# Fitting a nanobody to the sheet of ribosomal protein bS6

A lone tryptophan lies on the β-sheet of the bacterial small ribosomal subunit protein bS6, beside a stretch of methionine and leucine side chains fringed with charged residues. That face is the target for the ranked series of nanobody variants described here. All structures and effects on binding are computed predictions, and nothing has been measured.

Target sequence: MNKYEAMFIVNPDLPEEERKALFGQINDAVIKNKGAVSQSAVWSEKRKLIFAIKKHQEGVFYLINFNLDPEAITELGRIYKLNENILRVLMLKVK

Starting nanobody: EVQLVESGGGVVQPGGSLRLSCAASGFTFSDGNIYWYRQAAGIERELIASIIFGDYILYVDSVKGRFTISRDNSENTMYLQMNSLRAEDTGLYYCAAHRDDDLVSKLYWGQGTLVTVSS

Backbone model:
Amino acid sequence: MNKYEAMFIVNPDLPEEERKALFGQINDAVIKNKGAVSQSAVWSEKRKLIFAIKKHQEGVFYLINFNLDPEAITELGRIYKLNENILRVLMLKVK
Amino acid sequence: EVQLVESGGGVVQPGGSLRLSCAASGFTFSDGNIYWYRQAAGIERELIASIIFGDYILYVDSVKGRFTISRDNSENTMYLQMNSLRAEDTGLYYCAAHRDDDLVSKLYWGQGTLVTVSS
């Protein structure tokens, strides 16, 4: 397994309950791909974007640290890109 | 060939300040995503500050209000200004960067600069 970090810009207009459910879905995608989430946190509440992403002028920044087999990372990336409430994802191989 | 070289670490008293620098060659900081990580003894390396997607500056909660990440594009150098230092800030500090064009980005790493906060 490799160690990864992922930083997400998510839809800021979601009601609080739906945003929490989205964070759960982000973490669950790792788990369903046989990974493990070691840490998660909101790094920035709603903040102005330099340019609109999927027609949103603001975003919420969410970060997770996780372990995953490298064979599963492409499928994880596809899952995240299909979610309309995930405006952008950046995945970093840390280790 | 990308090289990142940290400098500015040292020994400082609690409440003190240090400014870390990271000089890059083979990589232009204005075009990429840039990071500071730290590693305390016996703990995994942690991300503490970043500039991503051109201009989004993000910090872990434990350093917000005390640390400031910045870059000087004319010198191709990034900085970490560390104020109000505490004993728990002791550790190796690494700069890291990657280009914006990968699905999963592999980080380029510096070799680290040691910060020791002790009375």

Numbering runs sequentially along each chain and follows no antibody scheme. In the starting model, the binder's CDR2 lies across the target's sheet and the loop from Arg47 to Phe51, while CDR3 runs along the strand bearing Met91 and Lys93. The framework takes part too: binder Leu47 and Val60 rest on the tryptophan, Trp43, and binder Tyr37 and Glu44 pair with target Glu5 and Lys3. Each variant is made from, and compared with, the best design so far, called the incumbent.

## 1. S50D+F53S+L107T

Predicted affinity decreases sharply with S50D+F53S+L107T, so the start remains the incumbent. There, binder Phe53 in CDR2 lies against target Ile9, Arg88 and Leu90, Leu107 in CDR3 covers target Leu92, and Ser50 grazes target Met7. The variant cannot be placed reliably on the target. Shrinking two hydrophobic side chains and putting a carboxylate near a methionine could each be costly, but their effects cannot be separated.

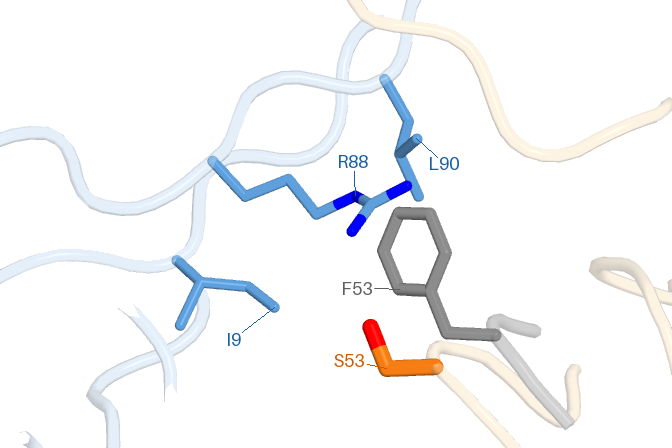
The binder's F53S change, with the old side chain in gray, the new one in orange, and target Ile9, Arg88 and Leu90 in blue. Here and below, any dashes link polar atoms that lie close in one sampled model; a bond that most other predictions lack is treated as absent in the text.

## 2. I52L+D55G+L103V

The combination I52L+D55G+L103V is expected to hurt badly and is dropped. In the incumbent's CDR2, Ile52 rests on target Met7 and Asp55 on target Ile50, while Leu103 of CDR3 only brushes target Lys81 and Met91. No dependable binding mode emerges for the variant. The aliphatic swaps look mild, but they move branch points, and glycine loosens the backbone, so altered loop shape is one possible cause.

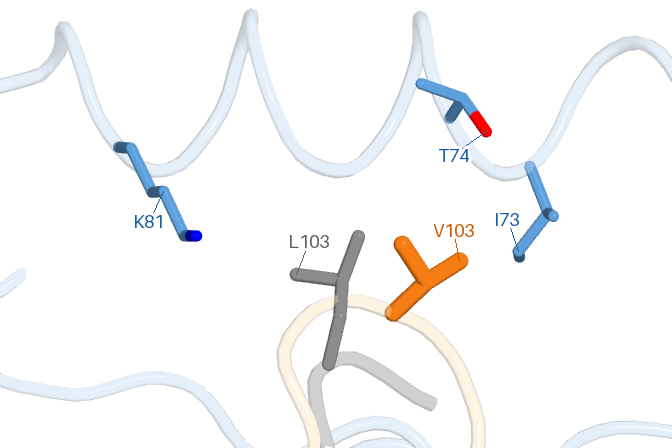
The binder's L103V change, shown with target Ile73, Thr74 and Lys81.

## 3. F29L+D55F+S105G

With F29L+D55F+S105G, predicted affinity increases, and this variant becomes the incumbent. Binder position 29, in CDR1, has no lasting target contact before or after. Phe55 keeps the aspartate's contact with target Ile50 and also reaches Phe51, a reasonable match for that greasy loop. Gly105, like the serine it replaces, makes main-chain hydrogen bonds with target Met91 and Lys93.

Elsewhere, binder Val104 picks up target Leu92 and binder Trp109 picks up Val94, while binder His98 leaves Leu90. Since the changes arrive together, none can be given the credit.

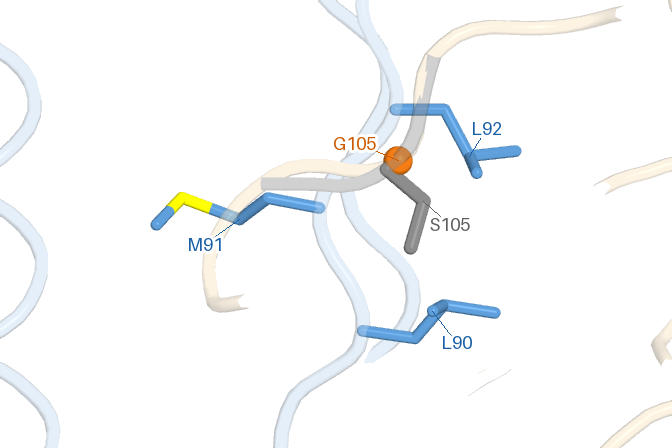
The binder's S105G change beside target Leu90, Met91 and Leu92.

## 4. N33L

On its own, N33L causes a large decrease in predicted affinity and is not kept. Binder Asn33, in CDR1, makes only glancing contact with target Leu90. Leucine might seem a natural partner for that residue, yet the modelled complex becomes uncertain. So faint a contact does not explain the loss; perhaps the asparagine supports the binder's own loops, or leucine lacks room.

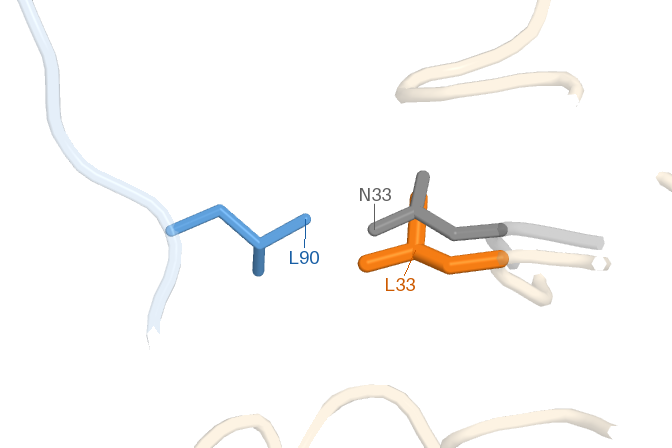
The N33L variant laid onto the incumbent's pose, near target Leu90.

## 5. Y35I+F53W+Y59T

Together, Y35I+F53W+Y59T are expected to hurt, and the incumbent stays. Tyr35 of CDR1 sits against target Leu92, which the shorter Ile35 scarcely reaches. Binder Trp53 retains the phenylalanine's contacts with target Ile9, Arg88 and Leu90 and extends to Met7, Phe61 and Val89. Position 59 in CDR2 skims target Trp43 as either tyrosine or threonine.

Binder Leu103 gains target Gly77, but the binder also loses the contacts of Ile52 with Leu90 and of Val104 with Leu92, along with the hydrogen bond from its Lys64 to the Trp43 backbone. The scattered losses may outweigh the gains, though this variant alone cannot say which change is responsible.

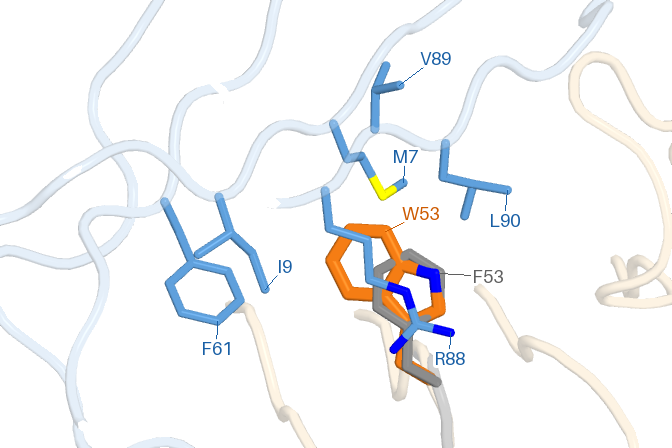
The binder's F53W change among target Met7, Ile9, Phe61, Arg88, Val89 and Leu90.

## 6. V104F

Predicted affinity decreases steeply for V104F, so valine stays. In the incumbent, this CDR3 residue nestles among target Tyr4, Ile73, Met91, Leu92 and Lys93, where a helix meets the sheet. With phenylalanine there is no convincing docked arrangement. The side chain is still hydrophobic, which suggests that the ring is too large or poorly shaped for the recess.

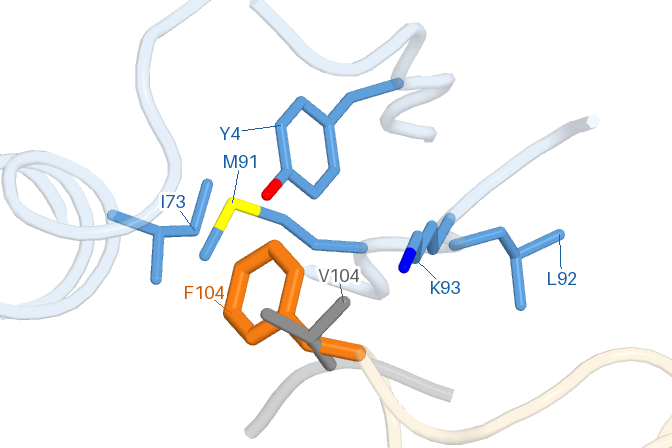
The V104F variant superimposed on the incumbent's pose, with target Tyr4, Ile73, Met91, Leu92 and Lys93.

## 7. V104D

V104D is also expected to hurt severely and is discarded. Aspartate is close to valine in size, but it would bring a charge against target Tyr4, Ile73 and Met91, and the binder again has no well-defined position. Stripping water from a carboxylate probably costs more than nearby target Lys93 can repay. Taken with the phenylalanine result, this points to a site that prefers a small, nonpolar occupant.

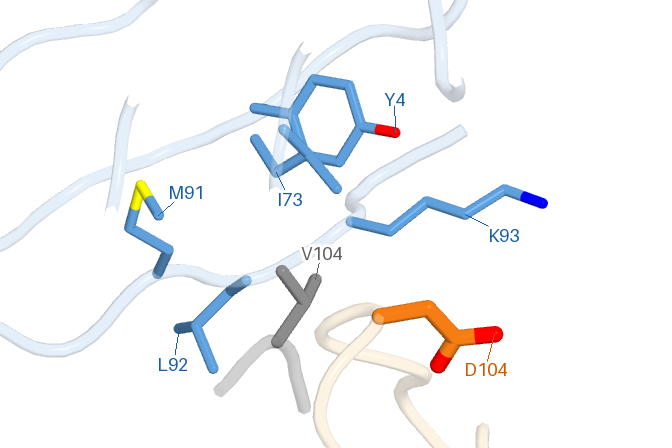
The binder's V104D change amid target Tyr4, Ile73, Met91, Leu92 and Lys93.

## 8. Y35F+F55R+Y56G

A large decrease in predicted affinity follows Y35F+F55R+Y56G, and none of it is carried forward. In the incumbent, Tyr56 of CDR2 lies against target Leu49, Ile50 and Phe61 and hydrogen-bonds to the Ile50 backbone. Binder Phe55 covers target Ile50 and Phe51, and binder Tyr35 meets Leu92.

The variant's placement is too uncertain to read new contacts from it. Deleting one ring and replacing its neighbour with a charge plausibly undoes the hold on the target loop, although the lost hydroxyl at position 35 may also matter.

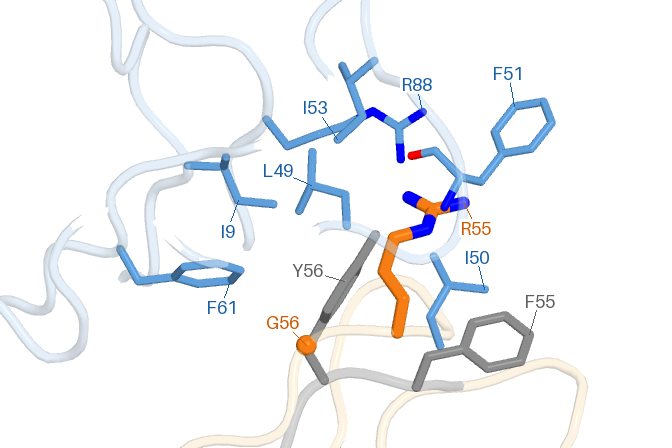
The binder's Y56G and F55R changes, with target residues including Leu49, Ile50, Phe51 and Phe61.

## 9. F53Q+Y56P+L58W

F53Q+Y56P+L58W is expected to hurt greatly, leaving the incumbent in place. These CDR2 positions span the hydrophobic face: Phe53 by target Ile9 and Leu90, Tyr56 at the target loop, and Leu58 on target Met7, Trp43 and Phe61. No trustworthy complex results. Glutamine adds polarity, proline removes the phenol and constrains the backbone, and tryptophan adds bulk, and any of these might be enough.

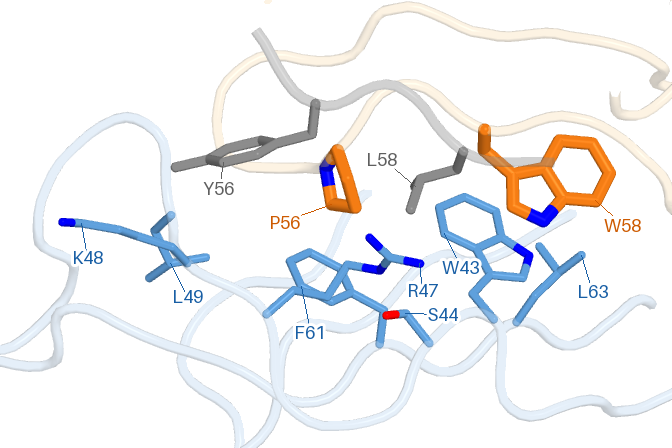
The binder's Y56P and L58W changes, with target residues including Trp43, Arg47, Leu49 and Phe61.

## 10. Y56F

Predicted affinity decreases drastically with Y56F, so the tyrosine is retained. Phenylalanine could in principle still cover target Leu49, Ile50 and Phe61, but it has no hydroxyl to offer the Ile50 backbone, and the model no longer settles on a binding mode. Since only an oxygen is removed, that hydrogen bond is the likely explanation. It may fix the ring, and CDR2 with it, against the target loop.

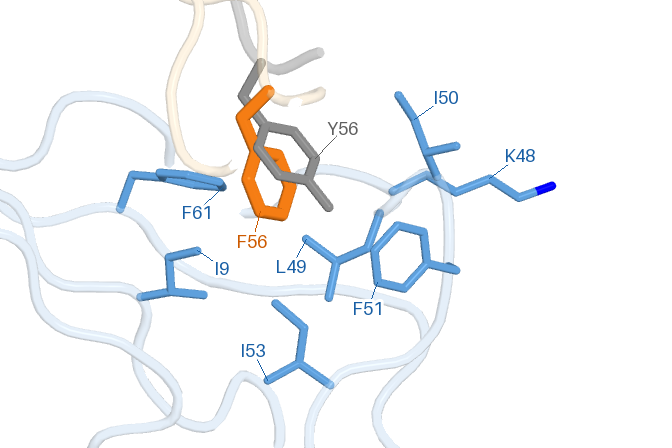
The binder's Y56F change, with target residues including Leu49, Ile50, Phe51 and Phe61.

## 11. Y59F

Y59F leaves predicted affinity essentially unchanged, and the incumbent keeps Tyr59. Either ring at this CDR2 position makes only marginal contact with target Trp43. Binder Ile52 gains a contact with target Phe61, to no evident benefit. The same substitution that is so costly at position 56 is tolerated here, presumably because this hydroxyl has no hydrogen bond to the target to lose.

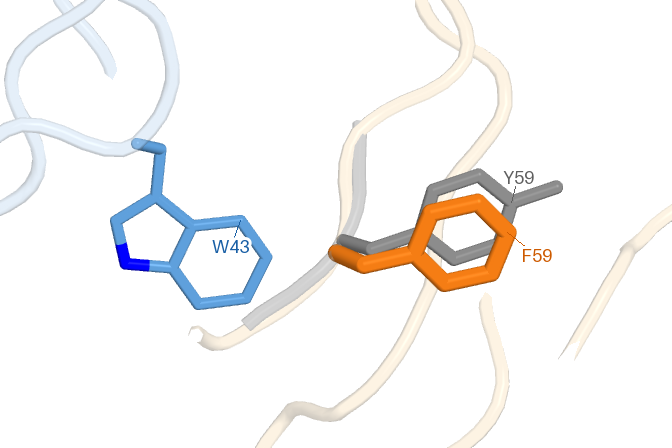
The binder's Y59F change next to target Trp43.

## 12. N33W+F53V+L103V

The set N33W+F53V+L103V is expected to hurt a great deal and is set aside. In the incumbent, Asn33 is at the fringe of target Leu90, Phe53 covers that leucine along with Ile9 and Arg88, and Leu103 leans on target Thr74 and Met91. The variant yields no reliable interface. Crowding at position 33 would agree with N33L, but the valines also offer less surface than the residues they replace, so the cause stays open.

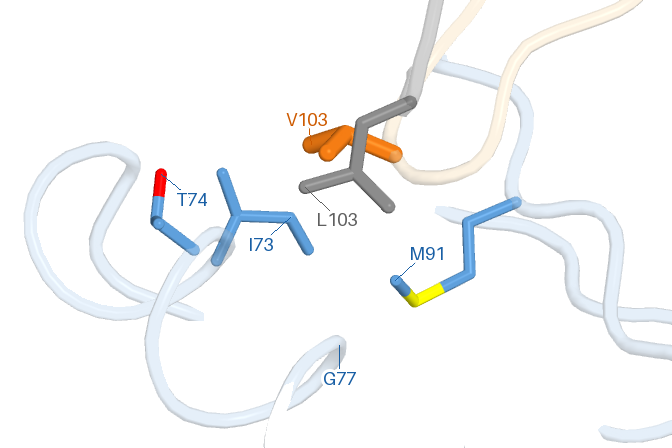
The binder's L103V change, shown with target Ile73, Thr74, Gly77 and Met91.

## 13. Y56N

For Y56N, predicted affinity decreases by a wide margin, and the incumbent stands. Binder Asn56 still touches target Phe61, but it loses Leu49, Ile50 and the backbone hydrogen bond. The effects spread: binder Ile52 leaves target Leu90 and Val104 leaves target Leu92 and Lys93, while binder Leu58 and His98 gain Arg47 and Leu90, respectively.

Phenylalanine supplies a ring without a polar tip, and asparagine a polar group without the reach. The site appears to need both.

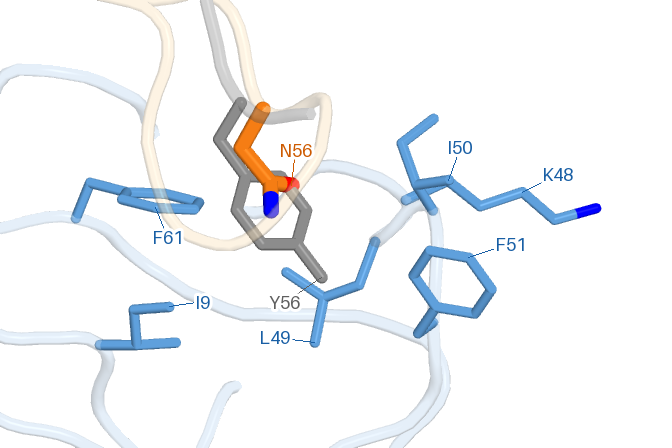
The binder's Y56N change, with target Ile9, Lys48, Leu49, Ile50, Phe51 and Phe61.

## 14. G105A

G105A is expected to help, and the variant takes over as incumbent. Ala105 in CDR3 keeps the same main-chain hydrogen bonds to target Met91 and Lys93. Binder His98 regains target Leu90, while binder Ile52 trades Leu90 for Phe61.

The position's own contacts do not account for the gain. One reading is that alanine, being less flexible than glycine, holds the backbone ready to pair with the target strand. The original serine is never compared in isolation, so its standing against either is unknown.

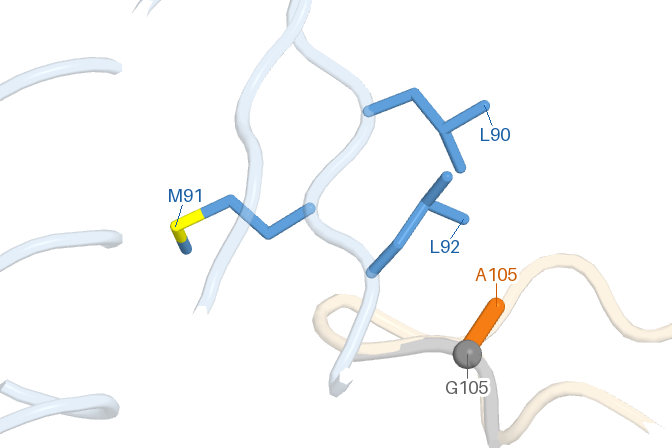
The binder's G105A change alongside target Leu90, Met91 and Leu92.

## 15. F53W

Predicted affinity increases with F53W alone, and the change is carried forward. The indole of binder Trp53 preserves the contacts with target Ile9, Arg88 and Leu90 and adds Val89, although binder Ile52 lets go of Phe61. A broader ring probably covers this part of the sheet more fully, and it is a good chemical partner for both aliphatic side chains and arginine.

The same change is part of variant 5. Its effect here suggests that the loss there comes from Y35I, Y59T or the combination.

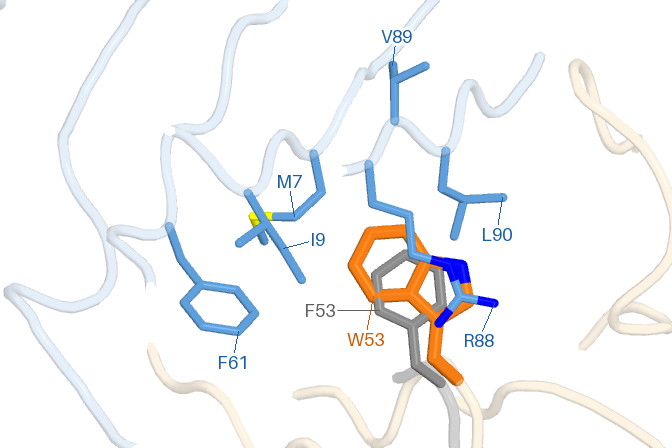
The binder's F53W change, with target Met7, Ile9, Phe61, Arg88, Val89 and Leu90.

## 16. F55G

F55G is expected to make little difference, so Phe55 remains. In the current incumbent this CDR2 ring rests on target Ile50, with no steady contact to Phe51, and glycine hardly reaches Ile50 at all. The ring's packing evidently adds little, or glycine's backbone freedom makes up for it. That is a reason for caution in attributing the gain of variant 3 to the new ring.

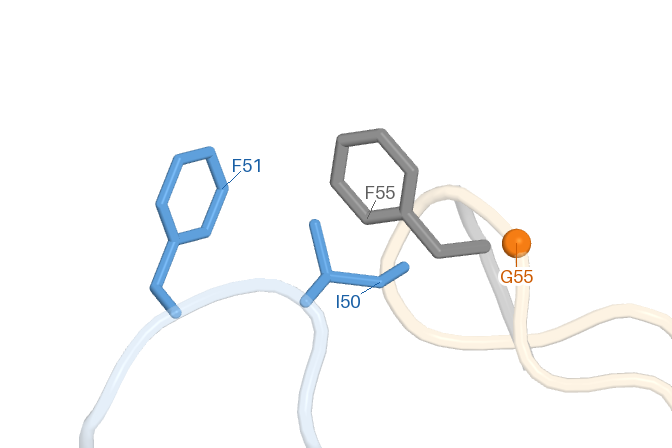
The binder's F55G change beside target Ile50 and Phe51.

## 17. L58W

With L58W, predicted affinity decreases heavily, and leucine is kept. Binder Leu58 fits among target Met7, Trp43 and Phe61, whereas the tryptophan variant cannot be docked with any certainty. The likeliest reading is that leucine already fills the space, leaving none for an indole. This change could by itself account for variant 9, although that does not clear its companions.

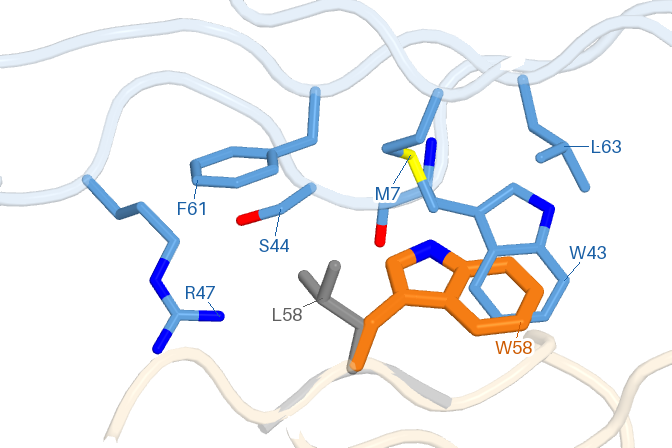
The L58W variant laid onto the incumbent's pose, with target residues including Met7, Trp43, Phe61 and Leu63.

## 18. W53N+F55L+A105W

W53N+F55L+A105W is expected to hurt severely and goes no further. The incumbent has Trp53 on the patch around target Leu90, Phe55 on target Ile50, and Ala105 paired with the backbone of target Met91 and Lys93. The variant has no credible bound geometry. Asparagine would give up much of the indole's surface, and tryptophan at 105 might push the paired backbones apart. Position 55 seems the weakest suspect, given its tolerance of glycine, but none of these changes is isolated.

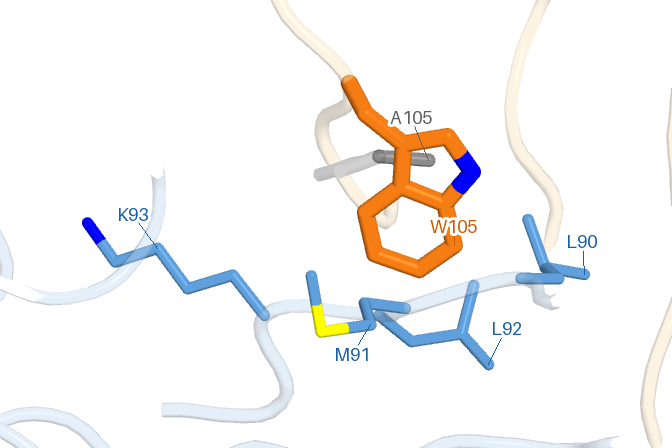
The binder's A105W change, overlaid on the incumbent's pose with target Leu90, Met91, Leu92 and Lys93.

## 19. Y59E

Y59E decreases predicted affinity and is not adopted. Binder Glu59, like the tyrosine, only skirts target Trp43, so the contacts offer no explanation. Phenylalanine is tolerated here and threonine appears in a losing combination, which would fit an aromatic ring helping to support the binder's own structure. The added charge could also be unfavorable.

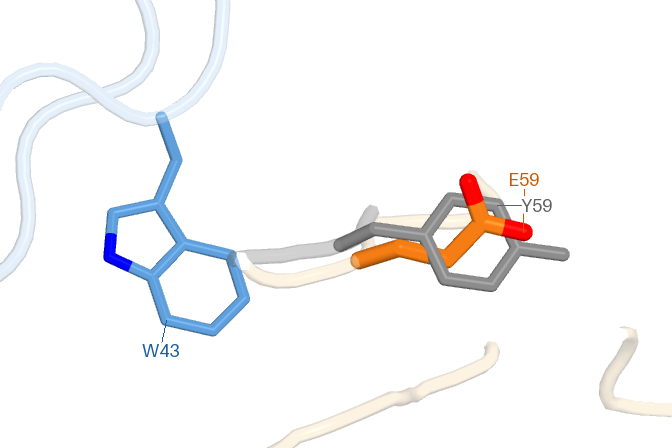
The binder's Y59E change near target Trp43.

## The best design and what the target wants

The best design overall is variant 15, which differs from the start by F29L+F53W+D55F+S105A and has far higher predicted affinity.

Final sequence: EVQLVESGGGVVQPGGSLRLSCAASGFTLSDGNIYWYRQAAGIERELIASIIWGFYILYVDSVKGRFTISRDNSENTMYLQMNSLRAEDTGLYYCAAHRDDDLVAKLYWGQGTLVTVSS

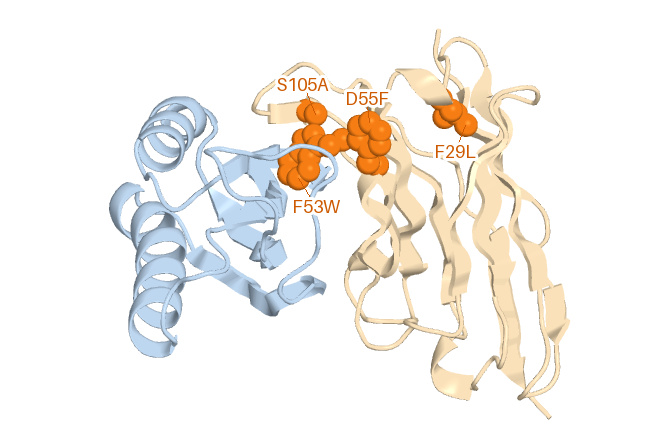
The whole final complex, with the target in pale blue, the binder in pale orange, and the side chains that differ from the start as orange spheres.

The predictions favor a binder that covers the hydrophobic sheet with closely sized side chains and ties itself to the target's backbone on either side. In CDR2, that means a broad aromatic at 53, with tryptophan the best tried, over target Ile9, Arg88, Val89 and Leu90. It also means tyrosine at 56, for both its ring and its hydrogen bond to target Ile50, and leucine at 58 against target Met7, Trp43 and Phe61. In CDR3, they favor a compact nonpolar valine at 104 and alanine over glycine at 105, where the main chain pairs with target Met91 and Lys93. The framework's polar links, from Tyr37, Glu44 and Lys64 to target Glu5, Lys3 and the Trp43 backbone, are present in the final model, but those positions are never varied.

The same predictions argue against large rings at binder positions 58 and 104, a carboxylate at 59 or 104, a bulky hydrophobic replacement for Asn33, and any trimming of Tyr56. There is more latitude at 55, which accepts glycine, and at 59, which accepts phenylalanine.